Engineer: The target is a DUF2288 domain-containing protein from Desulfuromonadia: MALREELAASVDEARWEWMRAHLERGGLIVVAADLDLAWAGERVAADDAATVGGWIESGKLAKPSTEQIAAWDAASDKRFRMLIVSPYILVQEME

The starting antibody Fv, numbered sequentially along each chain, is: VH: QVQLVQSGAEVKKPGASVKVSCKAFGYTFTDYDMHWVRQAPGQGLEWVGWIDRHFNEPNYAQKFQGRVTMTRDTSISTAYMELSRLRSDDTAVYYCARFVFQTKTLDIWGQGTMVTVSS VL: DIQMTQSPSSVSASVGDRVTIACRASESIRNVLNWYQQRPGKAPQLLIYAASSLQSGVPSRFSGSGSGTDFTLTINSLQPEDFATYYCQQSFIPPFTFGGGTKLEIK

Predicted complex (target, then binder):
């Protein structure tokens, strides 16, 4: 509870330009729109392998796809919610 | 005993490739990320890249993009780093190191593999 | 990339001395800063993580401090086995960059 609320307060906005610099370095993880970013961050920080593994298997957590990268490159002012849970950078598209 | 054992020293000519292996003992290989770090003679440590345990996808420092490939064979608890189009300034000791998520540390290192690139 | 700057690059000291080594990050890394010791011809060994936490088996004469961008490793009452090269490393976000190293030599 307290950690999740702390993480929610740490969510920031980022532009695709900034996110793109991190693609090649790793750590950039896309969070599905239907998954709460602070909740996802809390489970990752807790190292909950079962929950995180399930999200990866179902596609709720994933590395950016080539299709996503191409779409975001075409919309260069695209914005994201961002939460750093070291060593990962969790990102979620803003509407 | 937790340890990482690397393949032996290699001597290569410029333009060749080298593949270094790193076999893990004494722990559950798939529970940890693997990093690769190199050190040129008389120089400091340089981070090369990593494979994280969740996605099993490699990620590389920018200067190595396009020349390095990191893989794992989980059936034999072994990580690999292959560096292609070798240059003389790739001469270094190459280390594999285990990453511990909870502490964010490289807590166990291999003994290092000397790769010498000379004409 | 987050650059890590260590100072000094080398230091001469005697057994029993107190030595401090500085590490500065180009942007905040919170407390996600590690210190490694490397003896000649050997792989690096983890000393300190999270800026100030001692790794298991590390003598209490080693201590670390700092947060944000400025960090310090201190060795109290230097022993013969402490003559080595020390590296800081940020592991906050990739790439996980190292400082340039500090060589600690016997006077």
């Amino acid at each position: 509870m307290a950690l999740r609320e702390e993480l929610a307060a740490s969510v920031d906005e980022a532009r695709w330009e900034w996110m793109r610099a991190h693609l090649e370095r790793g750590g950039l993880i896309v969070v599905a729109a239907d998954l709460d970013l602070a909740w996802a961050g809390e489970r990752v920080a807790a190292d909950d392998a079962a929950t995180v593994g399930g999200w990866i298997e179902s596609g709720k957590l994933a590395k950016p796809s080539t299709e996503q990268i191409a779409a975001w490159d075409a919309a260069s002012d695209k914005r994201f919610r961002m939460l750093i849970v070291s060593p990962y950078i969790l990102v979620q598209e803003m509407e | 005993q937790v340890q990482l054992v690397q393949s032996g020293a290699e001597v290569k000519k410029p333009g060749a490739s080298v593949k270094v292996s790193c076999k893990a003992f004494g722990y559950t290989f798939t529970d940890y990320d693997m990093h690769w770090v190199r050190q040129a003679p008389g120089q400091g440590l340089e981070w090369v890249g990593w494979i994280d345990r969740h996605f099993n996808e490699p990620n590389y420092a920018q200067k190595f993009q396009g020349r390095v490939t990191m893989t794992r064979d989980t059936s034999i608890s072994t990580a690999y780093m292959e560096l292609s189009r070798l240059r003389s300034d790739d001469t270094a000791v190459y280390y594999c190191a285990r990453f511990v998520f909870q502490t964010k540390t490289l807590d166990i290192w291999g003994q290092g593999t000397m790769v010498t690139v000379s004409s | 990339d987050i650059q890590m700057t260590q100072s000094p690059s080398s230091v001469s000291a005697s057994v029993g001395d107190r030595v401090t080594i500085a590490c500065r990050a180009s942007e905040s890394i919170r407390n996600v800063l590690n210190w490694y010791q490397q003896r000649p011809g050997k792989a690096p060994q983890l000393l300190i993580y999270a800026a100030s936490s001692l790794q298991s088996g590390v003598p209490s004469r080693f201590s670390g401090s700092g947060s944000g961008t400025d960090f310090t490793l201190t060795i109290n009452s230097l022993q013969p086995e402490d003559f080595a090269t020390y590296y800081c490393q940020q592991s906050f976000i990739p790439p996980f960059t190292f400082g340039g190293g500090t060589k600690l030599e016997i006077k």

Analyst: Every structure and change in binding discussed here is a prediction, not a measurement.

Engineer: The first trial changes VH aspartate 52 to asparagine and VH histidine 54 to leucine. The aspartate hydrogen-bonds to target Tyr88, and the histidine rests against target Val52 and Ile56. Does the pair reduce binding?

Analyst: No, it increases predicted binding and becomes the current lead. In CDR-H2, VH Asn52 keeps the hydrogen bond and also packs against target Tyr88, while VH Leu54 spans target Ile56 and Tyr88. Leucine plausibly suits that nonpolar surface, though neither mutation can take sole credit.

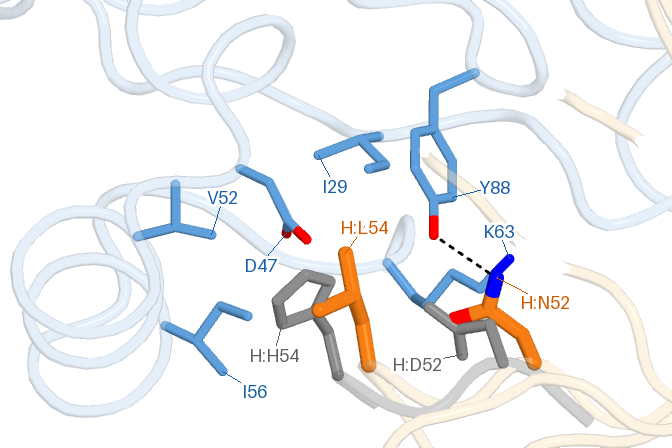
VH histidine 54 to leucine and aspartate 52 to asparagine, old side chains gray and new orange, with target residues including Ile56 and Tyr88 in blue. These views use one predicted model apiece and draw its polar contacts as dashes; the discussion ignores those that don't recur across predictions.

Engineer: In what direction, if any, would VH leucine 54 to alanine move binding, given those contacts with target Ile56 and Tyr88?

Analyst: Sharply downward, in the prediction. Alanine only grazes target Ile56, and its methyl group is probably too short to cover the patch.

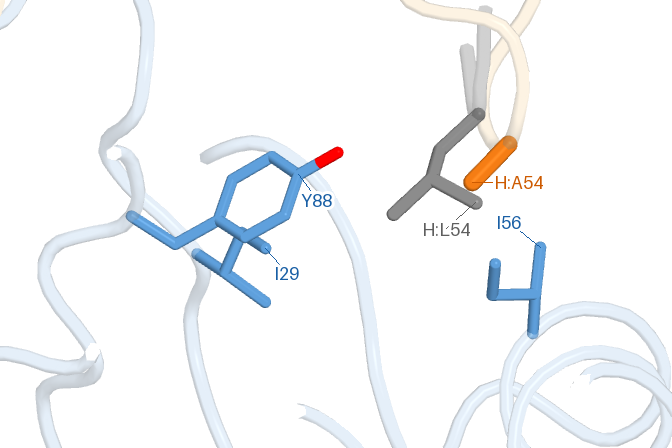
VH leucine 54 to alanine, with target Ile29, Ile56 and Tyr88.

Engineer: Take that same VH leucine 54 to phenylalanine, with VH phenylalanine 101 to valine. In CDR-H3, VH Phe101 contacts target Val44, Ala45, Asp47, Pro87 and Tyr88. Is this an upgrade?

Analyst: No, a large predicted downgrade. VH Phe54 reaches target Val52, Ile56 and Tyr88. VH Val101 gains a backbone hydrogen bond to target Asp47 but loses target Pro87. Valine may underfill its site, although either mutation could contribute.

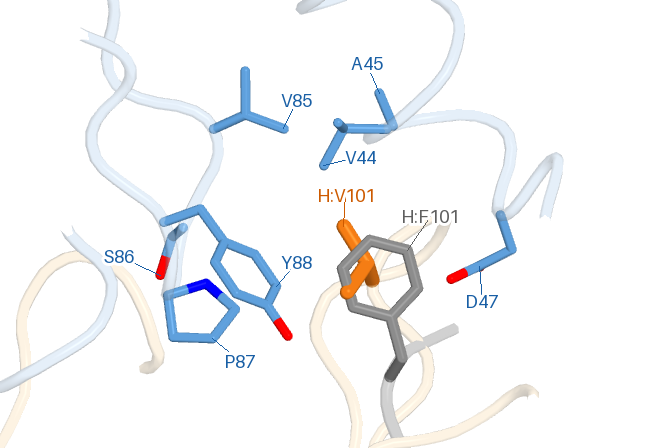
VH phenylalanine 101 to valine, with target Val44, Ala45, Asp47, Pro87 and Tyr88.

Engineer: Does the current lead lose or gain affinity with VH asparagine 59 to threonine and VL isoleucine 93 to tyrosine? The asparagine lies along target Glu24, Arg25 and Gly26, hydrogen-bonding to the Glu24 backbone. The isoleucine touches target Ile84 and Ile89.

Analyst: It loses predicted affinity. VH Thr59 lacks that bond, and VH Trp50 loses its own to the target Arg25 backbone. VL Tyr93 leaves the two isoleucines for target His22 and Arg25. The cost could come from the missing bonds, the lost nonpolar packing, or both.

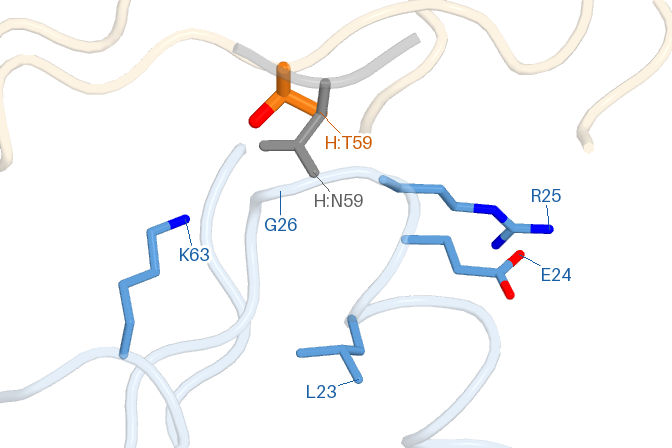
VH asparagine 59 to threonine, with target Glu24, Arg25 and Gly26.

Engineer: What is the expected outcome of VL proline 94 to glycine? This CDR-L3 proline sits against target Arg25 and Gly27.

Analyst: Binding is expected to stay about the same, so the current lead stands. Glycine only brushes target His22 and Arg25, which suggests the proline's packing adds little.

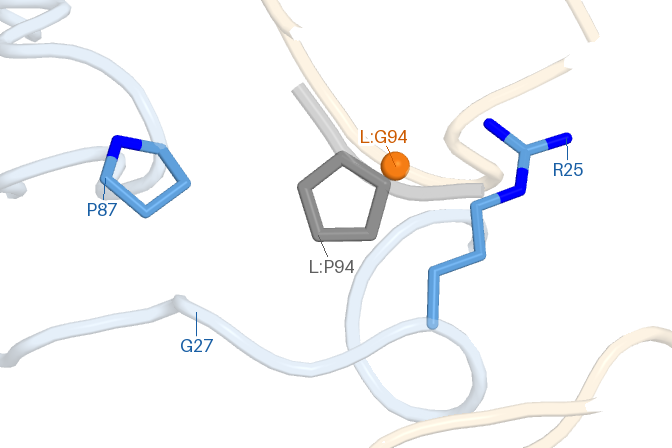
VL proline 94 to glycine, with target Arg25, Gly27 and Pro87.

Engineer: Consider VH asparagine 59 to leucine with VH lysine 104 to asparagine. VH Asn59 has its bond to the target Glu24 backbone, and the lysine lies against target Ser86 and Pro87. Would one anticipate weaker binding?

Analyst: Yes, weaker binding is predicted, even though VH Asn104 hydrogen-bonds to target Ser86. Leucine's side chain cannot bond to target Glu24, and VH Trp50 again loses its bond to target Arg25. Both replacements of VH Asn59 shed these bonds, hinting that it organizes this polar patch, but neither is tested alone.

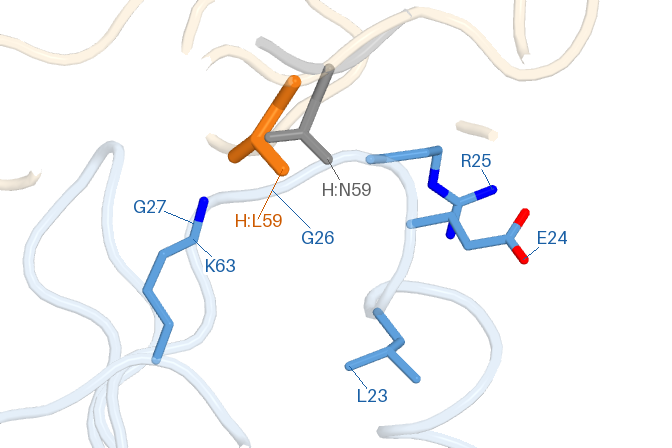
VH asparagine 59 to leucine, with target Glu24, Arg25 and Gly26.

Engineer: Does VH asparagine 52 to glutamate, with VL isoleucine 93 to leucine, reduce binding? The asparagine bonds to and packs against target Tyr88, while the isoleucine meets target Ile84 and Ile89.

Analyst: No, computed binding increases, and both mutations join the current lead. VH Glu52 keeps the hydrogen bond, and VL Leu93 keeps both nonpolar partners. Nearby, VH Glu57 now touches target Lys63, and VL Phe92 packs against target Ser86. These modest shifts don't clearly explain the gain.

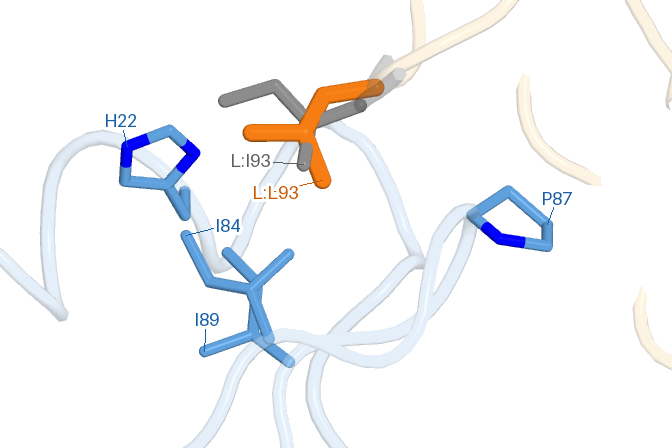
VL isoleucine 93 to leucine, with target His22, Ile84 and Ile89.

Engineer: Which way, if any, would VL arginine 30 to tyrosine and VL phenylalanine 92 to arginine move binding? Both old residues touch target Ile84. The phenylalanine also meets target Ser86, through packing and a backbone hydrogen bond.

Analyst: Downward, as modelled. VL Tyr30, in CDR-L1, makes no lasting contact. VL Arg92 keeps target Ile84 and the bond but stops packing against target Ser86, and VL Ser91 loses its bond to that serine. A looser fit there may be responsible, though the two mutations can't be separated.

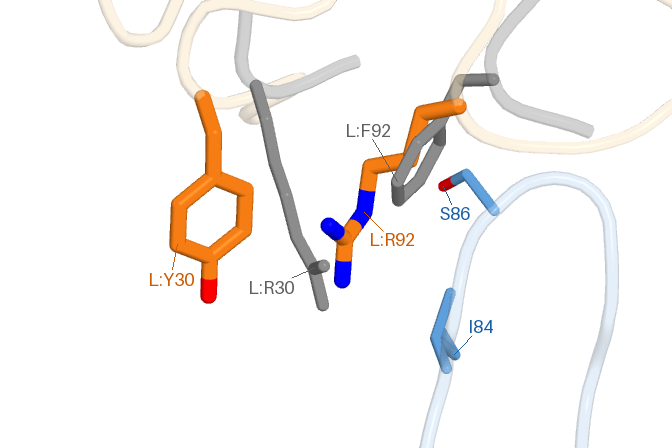
VL phenylalanine 92 to arginine and arginine 30 to tyrosine, with target Ile84 and Ser86.

Engineer: Is VH glutamate 52 to asparagine, with VH phenylalanine 101 to valine, an upgrade? The glutamate bonds to target Tyr88, and the ring covers target Val44, Ala45, Asp47, Pro87 and Tyr88.

Analyst: No, the prediction is a steep downgrade. VH Asn52 only skims target Tyr88, and VH Val101 makes just glancing contacts. The pair seems to loosen two holds on the same tyrosine.

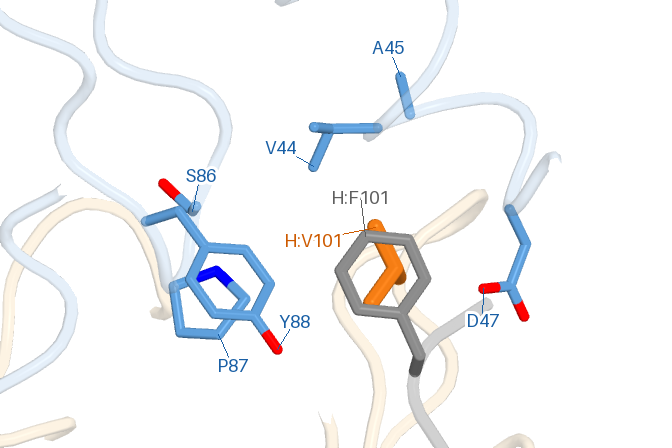
VH phenylalanine 101 to valine, with target Val44, Ala45, Ser86, Pro87 and Tyr88.

Engineer: Does VH phenylalanine 101 to valine alone, starting from those same ring contacts, lose or gain affinity?

Analyst: It loses predicted affinity. Valine packs only against target Ala45, so it probably lacks the reach this site needs. VH Glu52 also trades its bond to target Tyr88 for a salt bridge with target Lys63. The drop is smaller than in the previous trial, which favors glutamate over asparagine at VH 52, at least alongside valine.

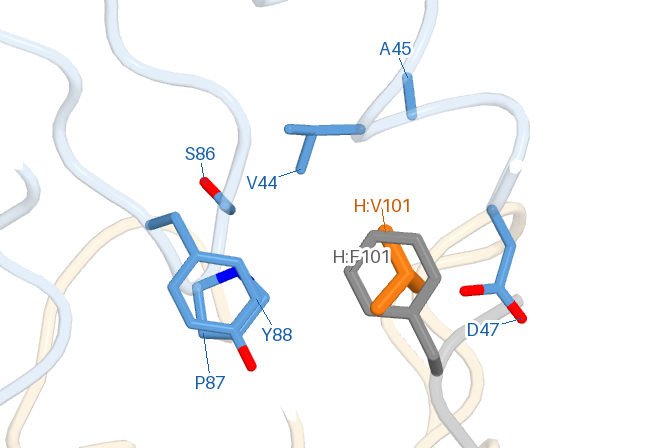
VH phenylalanine 101 to valine, with target Val44, Ala45, Asp47 and Tyr88.

Engineer: What outcome is expected for VL phenylalanine 92 to methionine? The phenylalanine lies against target Ile84 and Ser86, and its backbone bonds to the serine.

Analyst: Diminished binding is expected. Methionine keeps the backbone bond but neither packing contact. The bonds from VL Ser91 to target Ser86 and from VH Glu52 to target Tyr88 also disappear. A flexible chain apparently substitutes poorly for the flat ring, even when it is nonpolar.

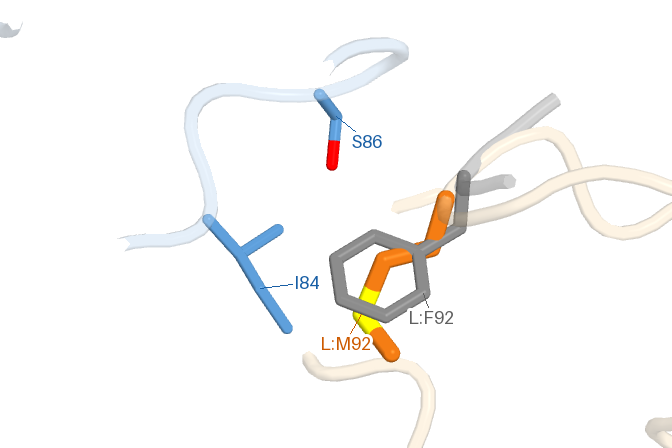
VL phenylalanine 92 to methionine, with target Ile84 and Ser86.

Engineer: Would one anticipate weaker binding from VL proline 94 to leucine? In the current lead, the proline touches only target Arg25.

Analyst: No, better binding is predicted, and this becomes the current lead. VL Leu94 packs against target Arg25 and Pro87, and its backbone hydrogen-bonds to that arginine. Unlike proline, leucine has a backbone NH to donate. So does glycine, which brings no gain in its earlier trial, so the larger side chain probably matters too.

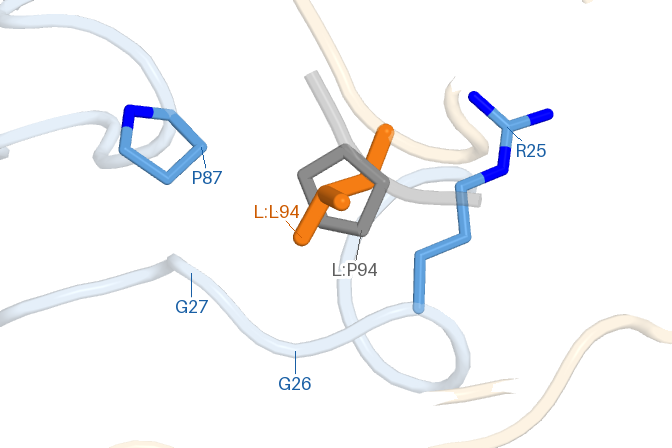
VL proline 94 to leucine, with target Arg25, Gly26, Gly27 and Pro87.

Engineer: Does VL phenylalanine 92 to proline, with VL leucine 94 to isoleucine, reduce binding? The phenylalanine now touches target Ile84 and bonds to target Ser86, and the leucine has the contacts you just described.

Analyst: Yes, it greatly reduces predicted binding. VL Pro92 keeps the backbone bond but loses target Ile84. VL Ile94 keeps the packing but loses the bond to target Arg25. Proline and beta-branched isoleucine both restrict the backbone, so either might distort CDR-L3.

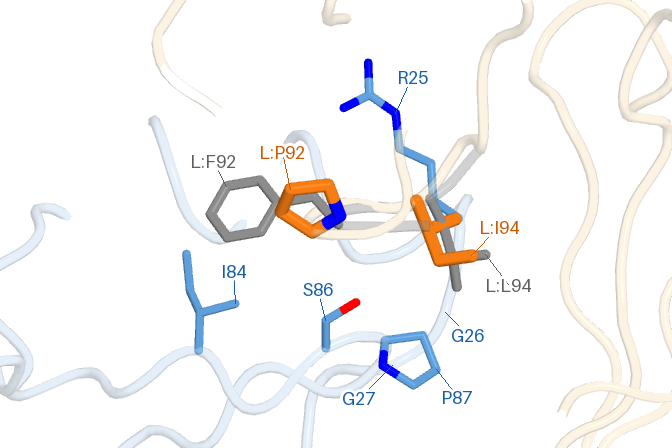
VL leucine 94 to isoleucine and phenylalanine 92 to proline, with target Arg25, Ile84, Ser86 and Pro87.

Engineer: In what direction, if any, would VH arginine 53 to histidine move binding? The arginine forms a salt bridge with target Asp47.

Analyst: Predicted binding stays roughly put, and the current lead keeps arginine. Histidine hydrogen-bonds to the same aspartate, so a polar partner may suffice without a full charge.

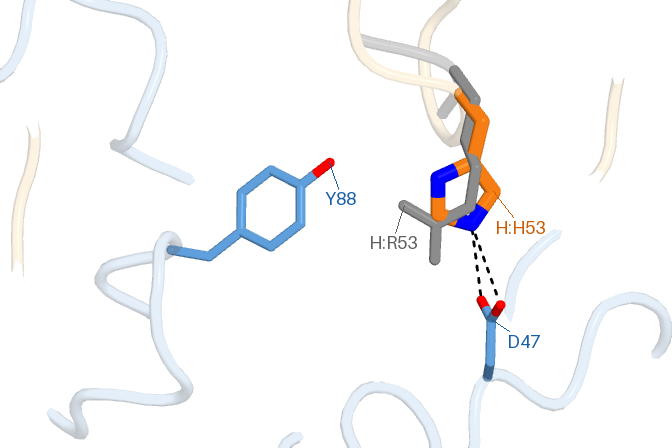
VH arginine 53 to histidine, with target Asp47 and Tyr88.

Engineer: Is VH phenylalanine 101 to leucine an upgrade? The ring still covers target Val44, Ala45, Asp47, Pro87 and Tyr88.

Analyst: No, more of a sidegrade in the prediction, so phenylalanine stays. Leucine retains only target Val44 and Tyr88. It reaches farther than valine, which may be enough to span the site without an aromatic ring.

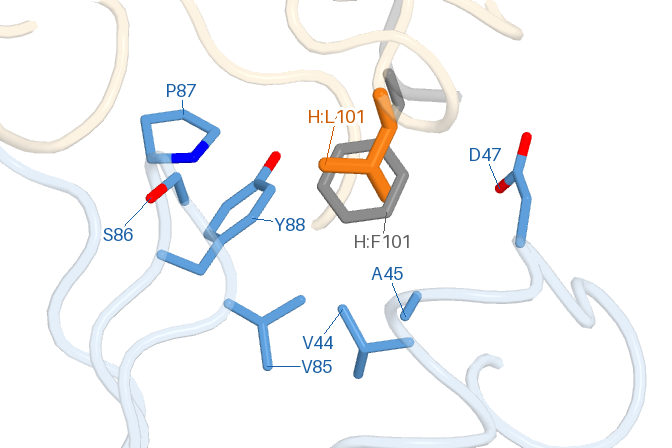
VH phenylalanine 101 to leucine, with target Val44, Ala45, Pro87 and Tyr88.

Engineer: Which design is best overall?

Analyst: The current lead, which is predicted to bind far better than the start, with a confidently modelled interface. Its net mutations are VH aspartate 52 to glutamate, VH histidine 54 to leucine, VL isoleucine 93 to leucine and VL proline 94 to leucine.

Its sequence is: VH: QVQLVQSGAEVKKPGASVKVSCKAFGYTFTDYDMHWVRQAPGQGLEWVGWIERLFNEPNYAQKFQGRVTMTRDTSISTAYMELSRLRSDDTAVYYCARFVFQTKTLDIWGQGTMVTVSS VL: DIQMTQSPSSVSASVGDRVTIACRASESIRNVLNWYQQRPGKAPQLLIYAASSLQSGVPSRFSGSGSGTDFTLTINSLQPEDFATYYCQQSFLLPFTFGGGTKLEIK

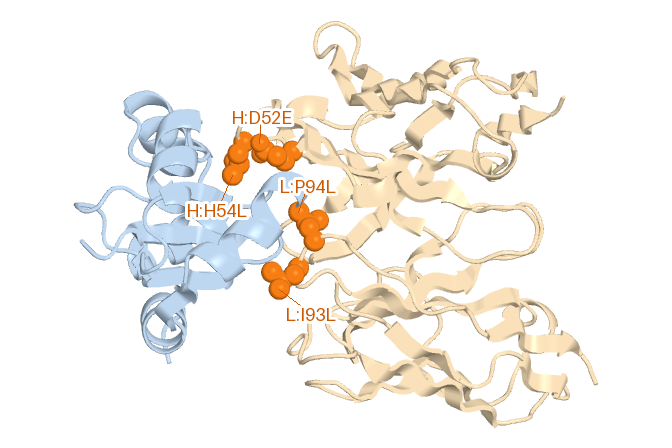
The final complex, with the target pale blue, the binder pale orange and side chains that differ from the start as orange spheres.

Engineer: What does this target want from a binder?

Analyst: The predictions favor substantial nonpolar side chains around the target stretch from Ile84 to Ile89. Single mutations support leucine at VH 54, phenylalanine or leucine at VH 101, phenylalanine at VL 92 and leucine at VL 94, which also bonds to target Arg25. Arginine and histidine at VH 53 serve about equally opposite target Asp47.

With less certainty, because the evidence comes from paired mutations, they favor leucine at VL 93, glutamate at VH 52 facing target Tyr88, and asparagine at VH 59 bonding to the target backbone.

They argue against shrinking VH 54 to alanine or VH 101 to valine, and against giving up the ring at VL 92, since every variant that does so is predicted to bind less well.